Changing a nanobody against a Novosphingobium RNase activity regulator domain protein

The target is a regulator of ribonuclease activity B domain-containing protein from Novosphingobium: MNFLRRWFGPKQRSVFSDEAVGDEQYDPETQEMILSSFDLLEHMSAKGESFEKERVVSHFFAGEPRNVSRAALMFQDLAFVTDIPDHDRLHVVGRALLSHQWVEQTMPLMCRLAGEFELNYDGWDCGPEIGPDQQLTILN

The starting nanobody, numbered sequentially along its chain like the target, is: EVQLVESGGGLVQAGESLRLSCAASGSTFGISSMGWYRQPPGKQREGVAAIFSSGSTYYAESVKGRFAISKANAKNTVYLQMNSLRPEDTAVYYCKVSQDVVGYWGQGTQVTVSS

Co-folded model of the target and the binder:
Amino acid sequence: MNFLRRWFGPKQRSVFSDEAVGDEQYDPETQEMILSSFDLLEHMSAKGESFEKERVVSHFFAGEPRNVSRAALMFQDLAFVTDIPDHDRLHVVGRALLSHQWVEQTMPLMCRLAGEFELNYDGWDCGPEIGPDQQLTILN
Amino acid sequence: EVQLVESGGGLVQAGESLRLSCAASGSTFGISSMGWYRQPPGKQREGVAAIFSSGSTYYAESVKGRFAISKANAKNTVYLQMNSLRPEDTAVYYCKVSQDVVGYWGQGTQVTVSS
């Protein structure tokens, strides 16, 4: 019976090769945020920016004012500095050493938290490198 | 520094398949992602597919279910299997490798899909 040979014959080459197909760990919007953030880092690198010291990093969210206010309290509990420059906008400020690994850890977190508070995560920006002792003056 | 060698482009009929490959050599420790972008005629370069060091993948919505990205880790080589090709898939395809906040780009390979 040829059916059993077709279905139970030799496995496809991709199964027995040293090739690996990855899996989708995050939704497409989160993966696009990771790729866009990689593009930003690589653009900074091509312009000669340094990645040896921490920077002030601002994360941007938008949504309904009560959701903005609720999210601000949660980010404060996580030791971020928050600012609400308009009733439907939230700025979340922290410090980070920028890297591809930081992006892979941080973008899924920010996208998940945005979803939990029914906000949109609009990305991030950063300032110049700072010394280990300077953070408080820049955040004010 | 990373050097990239691309292959596999060409001219095909709609509905056919192509397989692109890109081998990375040089200082390849710590690669964060490998993938493919394309530039259709008269348009901006756009992302097609990527595989991250975590094993996670990304696909552009326009290619989901038709394209598959895979990686041979021992060879530092990424592959793009392109099935059910359409005329709108016509573009120059660029291999892209991200490492240590640097993006490395291949020279590009032409893929042309005729109706």

Every structure here, and every gain, loss or tie, is a computed estimate rather than a measurement.

1. Binder Gly103, in CDR3, only grazes target Glu42. What happens when p.Gly103Tyr puts an aromatic ring there? Result: The variant ranks worse, and the starting design remains the reference. No reliable binding arrangement emerges, so we cannot read off new contacts. A bulky ring may not fit where glycine has only a hydrogen.

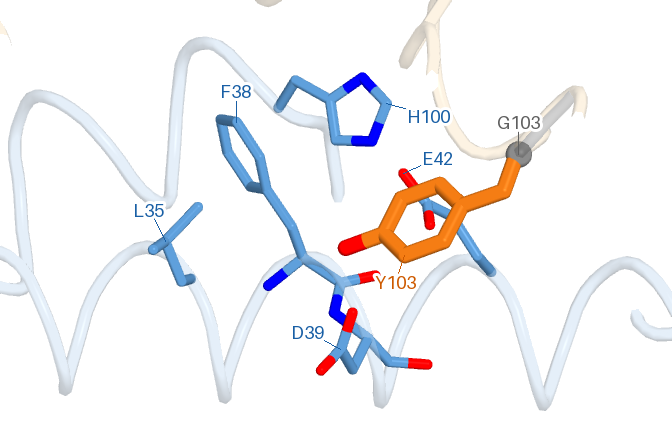
The p.Gly103Tyr variant is laid onto the earlier pose near target Phe38, Glu42 and His100, with the old side chain gray, the new one orange and target residues blue. In every panel, a dashed line is a polar contact in that particular model; the text follows the consensus of the predictions, so the two can differ.

2. In CDR2, binder Tyr58 lies against target Gln31, Glu32 and Leu35. How does the much smaller side chain of p.Tyr58Ser fare? Result: It is predicted to bind better and becomes the reference. Ser58 keeps only the Gln31 contact, and the nanobody shifts. Binder Ser56 gains a hydrogen bond to the target's Glu24 backbone, and the backbone of binder Gln99 gains one to target His100. Among the losses is the salt bridge from binder Arg19 to target Glu19. Removing the ring may let the nanobody settle more favorably.

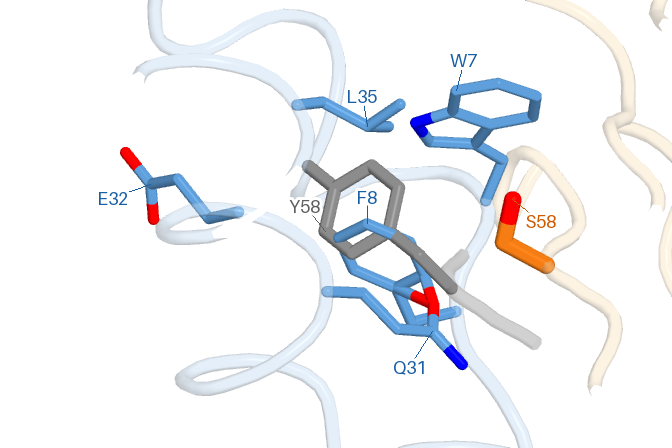
The p.Tyr58Ser change is shown with target Gln31, Glu32 and Leu35.

3. Binder Val101, in CDR3, nestles against target Leu41, Ser45, Phe51 and Ser99, while its backbone hydrogen-bonds to target Ser45 and His100. What does p.Val101Pro do? Result: The variant ranks far worse and cannot be placed on the target with confidence. Proline is nonpolar like valine, but it lacks a backbone NH and restricts the loop's shape, so it probably disrupts this combination of packing and hydrogen bonding. Val101 stays.

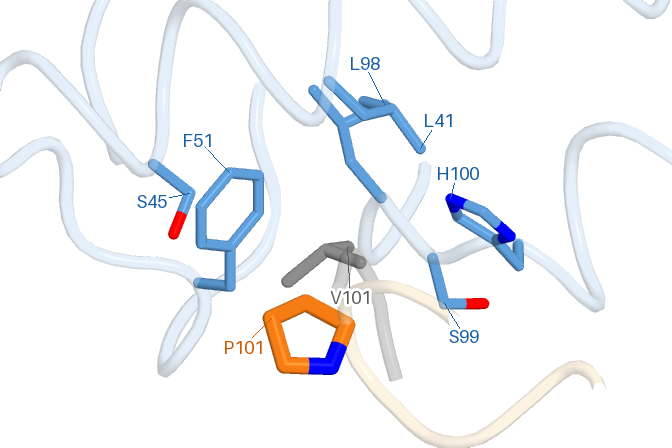
The p.Val101Pro change appears among target Leu41, Ser45, Phe51, Ser99 and His100.

4. Binder Lys96, in CDR3, forms salt bridges with Asp39 and Glu42 on a target helix. How does p.Lys96Arg, which keeps the positive charge, compare? Result: It is predicted to bind far more weakly, with no dependable model of the complex, and Lys96 is retained. Charge alone seems insufficient. Arginine's longer reach and broad, flat tip may not fit where lysine's compact ammonium group does.

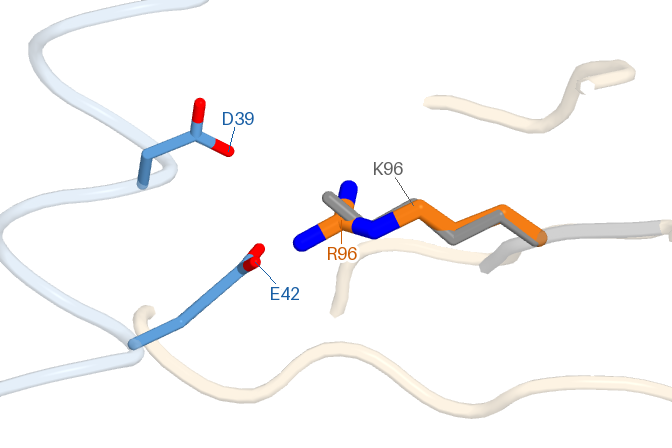
The p.Lys96Arg variant is overlaid on the earlier pose beside target Asp39 and Glu42.

5. Binder Ser56, in CDR2, hydrogen-bonds to the target's Glu24 backbone and touches target Tyr26, while binder Val101 still rests by target Leu41, Ser45 and Phe51. What comes of combining p.Ser56Tyr with p.Val101Pro? Result: The pair underperforms in silico, and neither change is kept. Its position on the target is uncertain. Because the proline is already damaging alone, we learn little about tyrosine at 56, except that it does not restore the reference's standing.

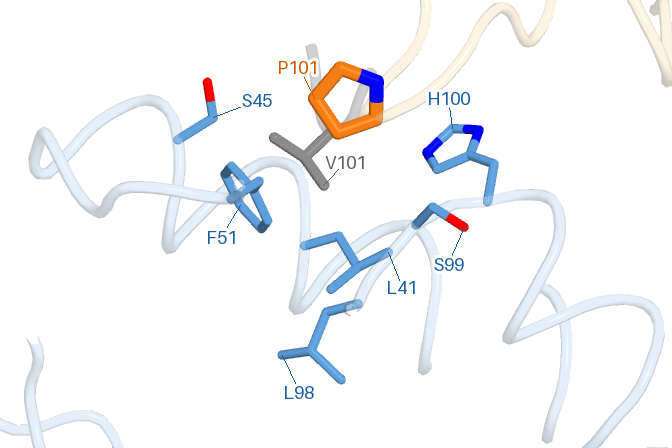
The p.Val101Pro change in this variant is shown with target Leu41, Ser45, Phe51 and His100.

6. Binder Ser53, in CDR2, makes a hydrogen bond to target Glu104. What follows from p.Ser53Glu? Result: Predicted binding is far worse, no convincing arrangement is found, and the reference stands. The likely cause is electrostatic: a hydroxyl that can donate a hydrogen bond to the target's carboxylate gives way to another carboxylate, which would repel it.

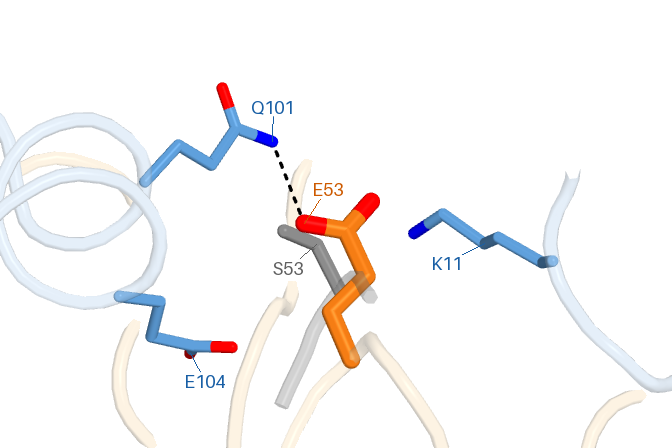
The p.Ser53Glu change is shown with target Lys11, Gln101 and Glu104.

7. Next door in CDR2, binder Ser54 makes only faint contact with target Tyr26 and Glu104. How does p.Ser54Asn affect the design? Result: This variant outperforms the reference in silico and replaces it. Asn54 hydrogen-bonds to target Tyr26. The nanobody shifts, and binder Ser56 trades its bond to the target's Glu24 backbone for contact with target Gln25. The longer amide side chain plausibly reaches a partner that serine cannot quite engage.

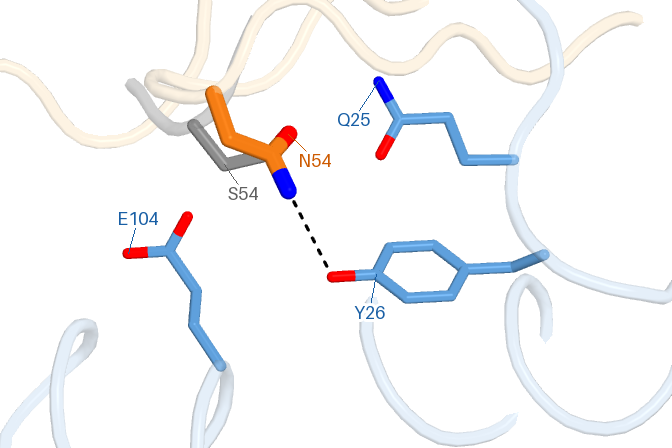
The p.Ser54Asn change is drawn with target Gln25, Tyr26 and Glu104.

8. In the current reference, binder Gly55 in CDR2 shares a backbone-to-backbone hydrogen bond with target Asp23. What is the effect of p.Gly55Pro? Result: It ranks far worse, the modelled complex is unreliable, and glycine stays. Glycine can adopt backbone angles that other residues find difficult, whereas proline is the most constrained of all, so the loop probably loses the shape it needs.

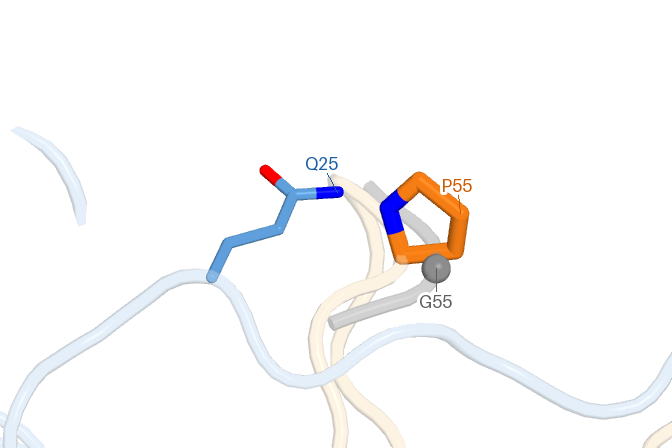
The p.Gly55Pro variant is superimposed on the earlier pose near target Gln25.

9. Binder Asn54 hydrogen-bonds to target Tyr26, and binder Lys96 pairs with target Asp39 and Glu42. Where do p.Asn54Ser and p.Lys96Gln together leave us? Result: The variant is predicted to bind far worse, with no trustworthy placement, and is set aside. Earlier designs with Ser54 still give a defined complex, so suspicion falls mainly on the neutral glutamine, which cannot form salt bridges. This variant alone cannot separate the two effects.

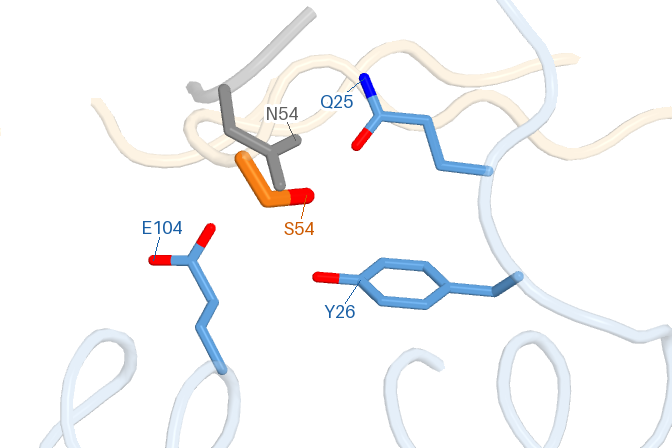
The p.Asn54Ser change is laid onto the earlier pose with target Gln25, Tyr26 and Glu104.

10. Binder Thr57, in CDR2, touches target Gly22 and uses its backbone to hydrogen-bond with target Asp23 and Gln31. Binder Gly103 just brushes target Glu42. What do p.Thr57Ser and p.Gly103Ser do together? Result: They underperform by a wide margin in silico, and both are dropped. Ser57 preserves threonine's contacts, and Ser103 adds a hydrogen bond to target Glu42. Despite further gains elsewhere, binder Val101 loses its packing with target Leu41 and Ser45, and binder Ser32 loses target His100. Those losses may outweigh the new bonds, though we cannot assign them to either change.

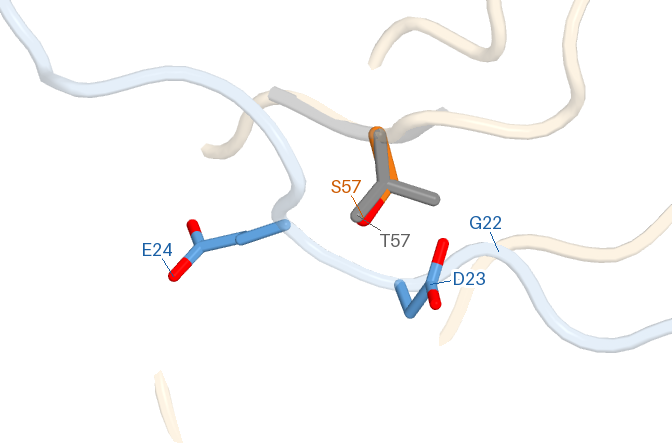
The p.Thr57Ser change is shown beside target Gly22, Asp23 and Glu24.

11. Binder Gly103 still sits at the edge of contact with target Glu42. How does a flexible, polar side chain, introduced by p.Gly103Gln, perform? Result: Far weaker binding is predicted, and no clear binding mode appears. The reference is unchanged. Tyrosine, glutamine and, alongside another change, serine have all ranked worse here, which suggests a need for glycine's small size or backbone freedom.

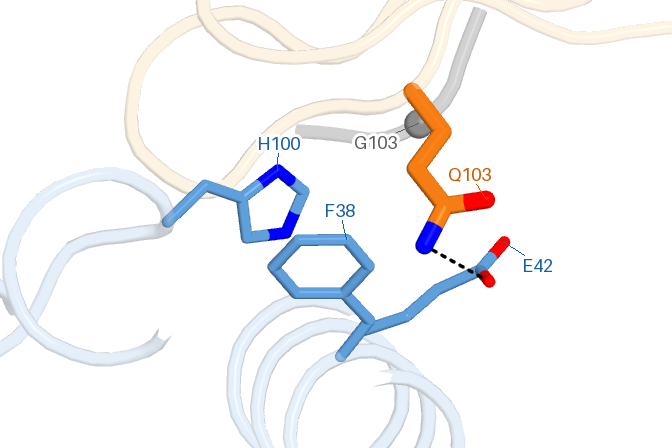
The p.Gly103Gln change appears with target Phe38, Glu42 and His100.

12. Consider again binder Lys96 and its salt bridges to target Asp39 and Glu42. What does p.Lys96Asn bring? Result: The variant ranks far worse and has no well-defined position on the target, so lysine remains. Asparagine is both shorter and uncharged. Taken with the arginine and glutamine variants, this suggests that the acidic pair calls for lysine's shape as well as its charge.

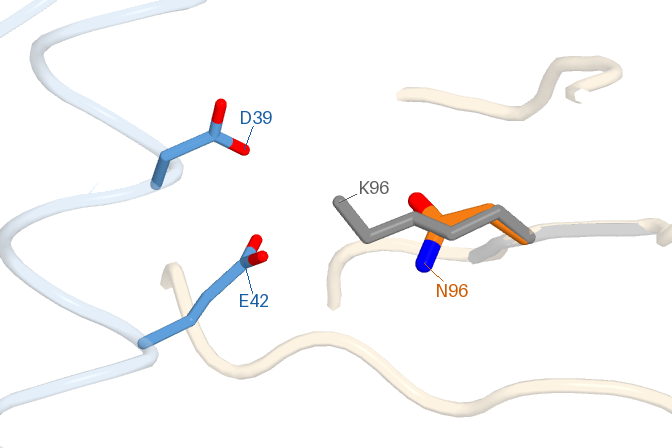
The p.Lys96Asn variant is overlaid on the earlier pose next to target Asp39 and Glu42.

13. In CDR2, binder Phe52 contacts target Tyr26, Ile34, Leu35 and Phe38, and binder Ser53 hydrogen-bonds to target Glu104. What happens with p.Phe52Ile plus p.Ser53Arg? Result: The variant is predicted to bind more tightly, and both changes enter the reference. Ile52 sits against target Gln31, Ile34 and Leu35, while Arg53 forms a salt bridge with Glu104. As the nanobody shifts, binder Ser33 meets target Phe38, binder Ala50 meets target Leu35, and binder Ser56 takes over from Thr57 in bonding to target Gln31. The charge pairing fits the poor showing of glutamate at 53, and the smaller isoleucine may allow a closer approach, but neither change is tested alone.

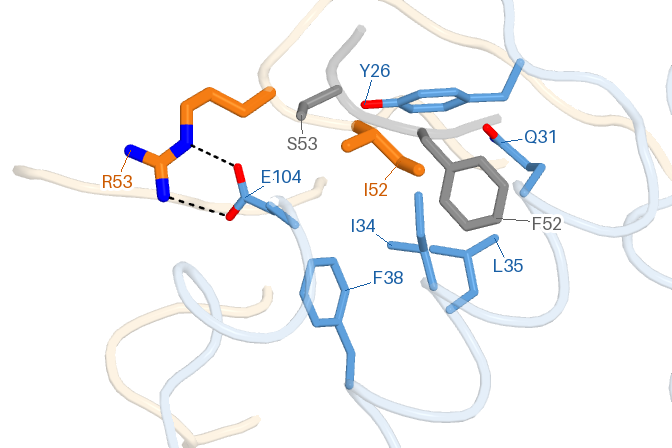
The p.Phe52Ile and p.Ser53Arg changes are shown with target Gln31, Ile34, Leu35, Phe38 and Glu104.

14. Binder Ile52 now touches target Gln31, Ile34 and Leu35. What if p.Ile52Val shortens it by one carbon? Result: This ranks better and is carried forward as the reference. Val52 keeps Gln31 and Leu35, gives up Ile34 and reaches target Tyr26. Binder Arg53 also now lies snugly against target Glu104. A compact hydrophobic residue seems to suffice here, perhaps leaving its neighbor room to settle.

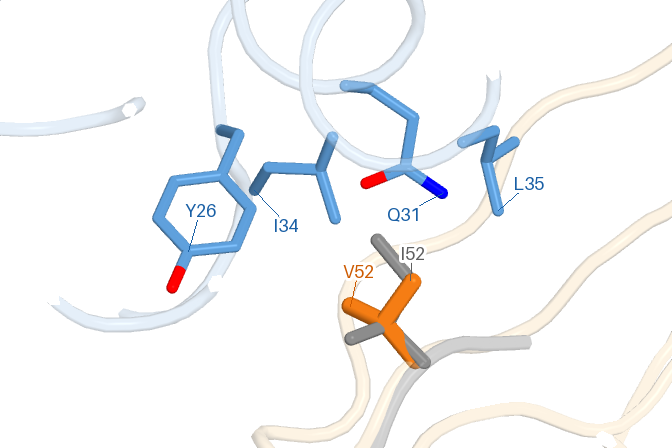
The p.Ile52Val change is drawn among target Tyr26, Gln31, Ile34 and Leu35.

15. Binder Ser32, in CDR1, rests against target Phe38 and His100 and hydrogen-bonds to target Glu104. How does removing its side chain with p.Ser32Gly turn out? Result: The design is predicted to bind more weakly, so serine is kept. Gly32 hardly reaches any of those partners. Binder Val101 also loses its backbone bond to target Ser45 and its contact with target Ser99. This small serine therefore seems to supply useful contacts and may help steady CDR3 as well.

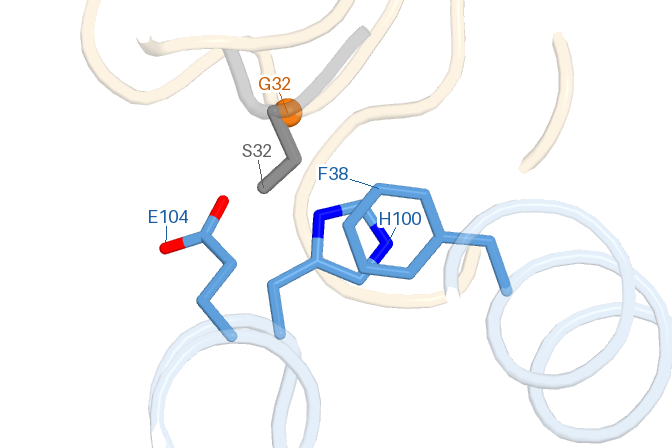
The p.Ser32Gly change is shown with target Phe38, His100 and Glu104.

16. Binder Ser58 now touches target Phe16 and Gln31, with a hydrogen bond to the latter. What difference does the added methyl group of p.Ser58Thr make? Result: The variant underperforms in silico, and Ser58 stays. Thr58 retains the Gln31 bond and picks up target Leu35, but loses its packing with Phe16. Since serine also outranks tyrosine here, the site appears to favor a very small polar side chain.

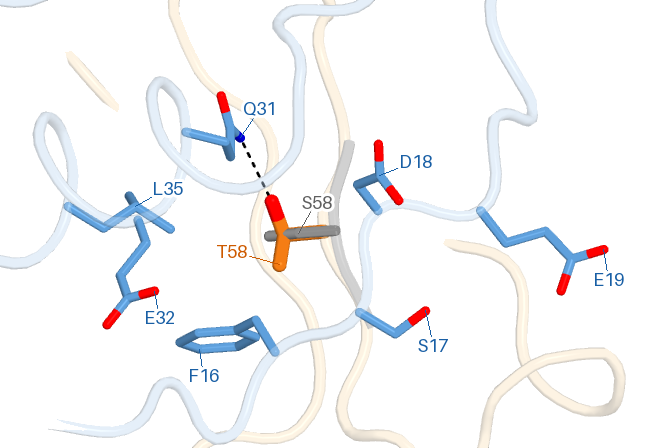
The p.Ser58Thr change appears with target Phe16, Gln31, Glu32 and Leu35.

17. Binder Gly55 at this point only skims target Glu24 and Gln25. What does p.Gly55Tyr do to the design? Result: It is predicted to bind far worse, the prediction settles on no credible complex, and the reference holds. Two very different replacements, proline and tyrosine, both fare badly. Glycine may matter for the bend of CDR2, even when it makes little contact itself.

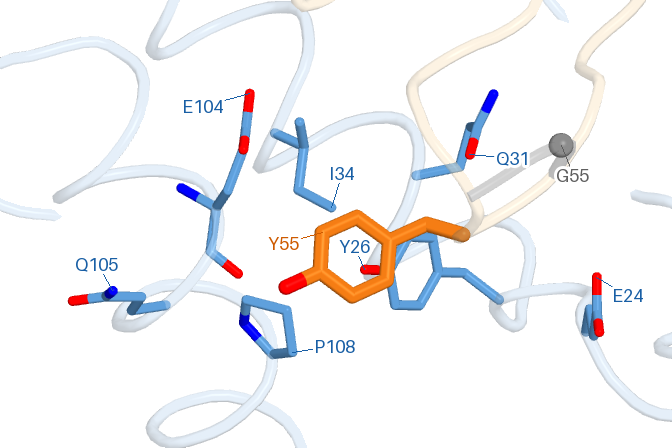
The p.Gly55Tyr variant is laid onto the earlier pose near target Glu24, Tyr26, Gln31 and Glu104.

18. Binder Thr57 in CDR2 and binder Asp100 in CDR3 hydrogen-bond through their backbones to target Gln25 and His100, respectively. How do p.Thr57Phe and p.Asp100Leu fare together? Result: They rank far worse, leave the binding arrangement unresolved, and are not adopted. Both exchange a polar side chain for a larger hydrophobic one, which might disturb the loops. The backbone contacts alone do not explain the drop, and either change could be responsible.

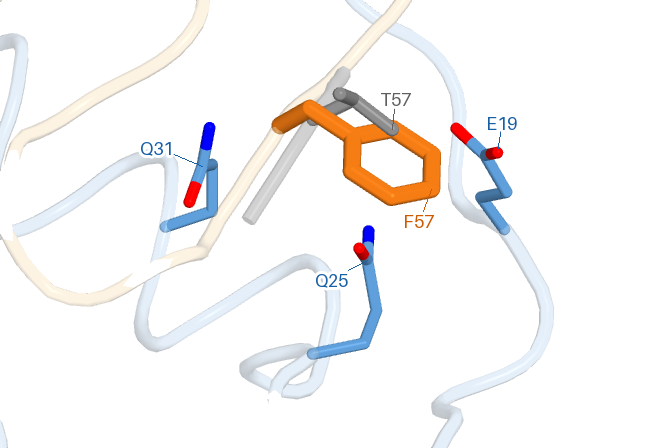
The p.Thr57Phe change is superimposed on the earlier pose with target Glu19, Gln25 and Gln31.

The best design overall is variant 14, which carries p.Phe52Val, p.Ser53Arg, p.Ser54Asn and p.Tyr58Ser, all in CDR2. It ranks far better than the start and has a confidently modelled interface. Its sequence is: EVQLVESGGGLVQAGESLRLSCAASGSTFGISSMGWYRQPPGKQREGVAAIVRNGSTSYAESVKGRFAISKANAKNTVYLQMNSLRPEDTAVYYCKVSQDVVGYWGQGTQVTVSS

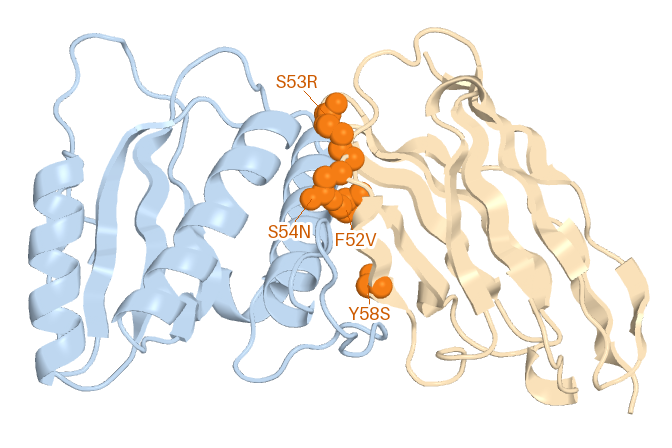
The whole final complex is shown with the target pale blue, the binder pale orange and the side chains that differ from the start as orange spheres.

What, then, does this target want from a binder? At its acidic residues, the predictions favor well-fitted positive charges: binder Lys96 for target Asp39 and Glu42, and binder Arg53 for target Glu104, although that arginine is only tested with a second change. They also favor compact hydrophobic residues, with binder Val101 against target Leu41, Ser45 and Phe51, and binder Val52 against target Tyr26, Gln31 and Leu35. Small polar side chains complete the fit: binder Ser32 by target Phe38, His100 and Glu104, binder Asn54 at target Tyr26, and binder Ser58 at target Gln31. Binder Tyr59 and Glu61 add backbone bonds to the target loop at Val15 and Ser17, though neither is varied here.

On the binder, the predictions argue against negative charge at 53, replacing Lys96 even with arginine, proline at 101, removing the side chain at 32, and extra bulk at 58. They favor leaving Gly55 and Gly103 alone, however slight their contacts with the target.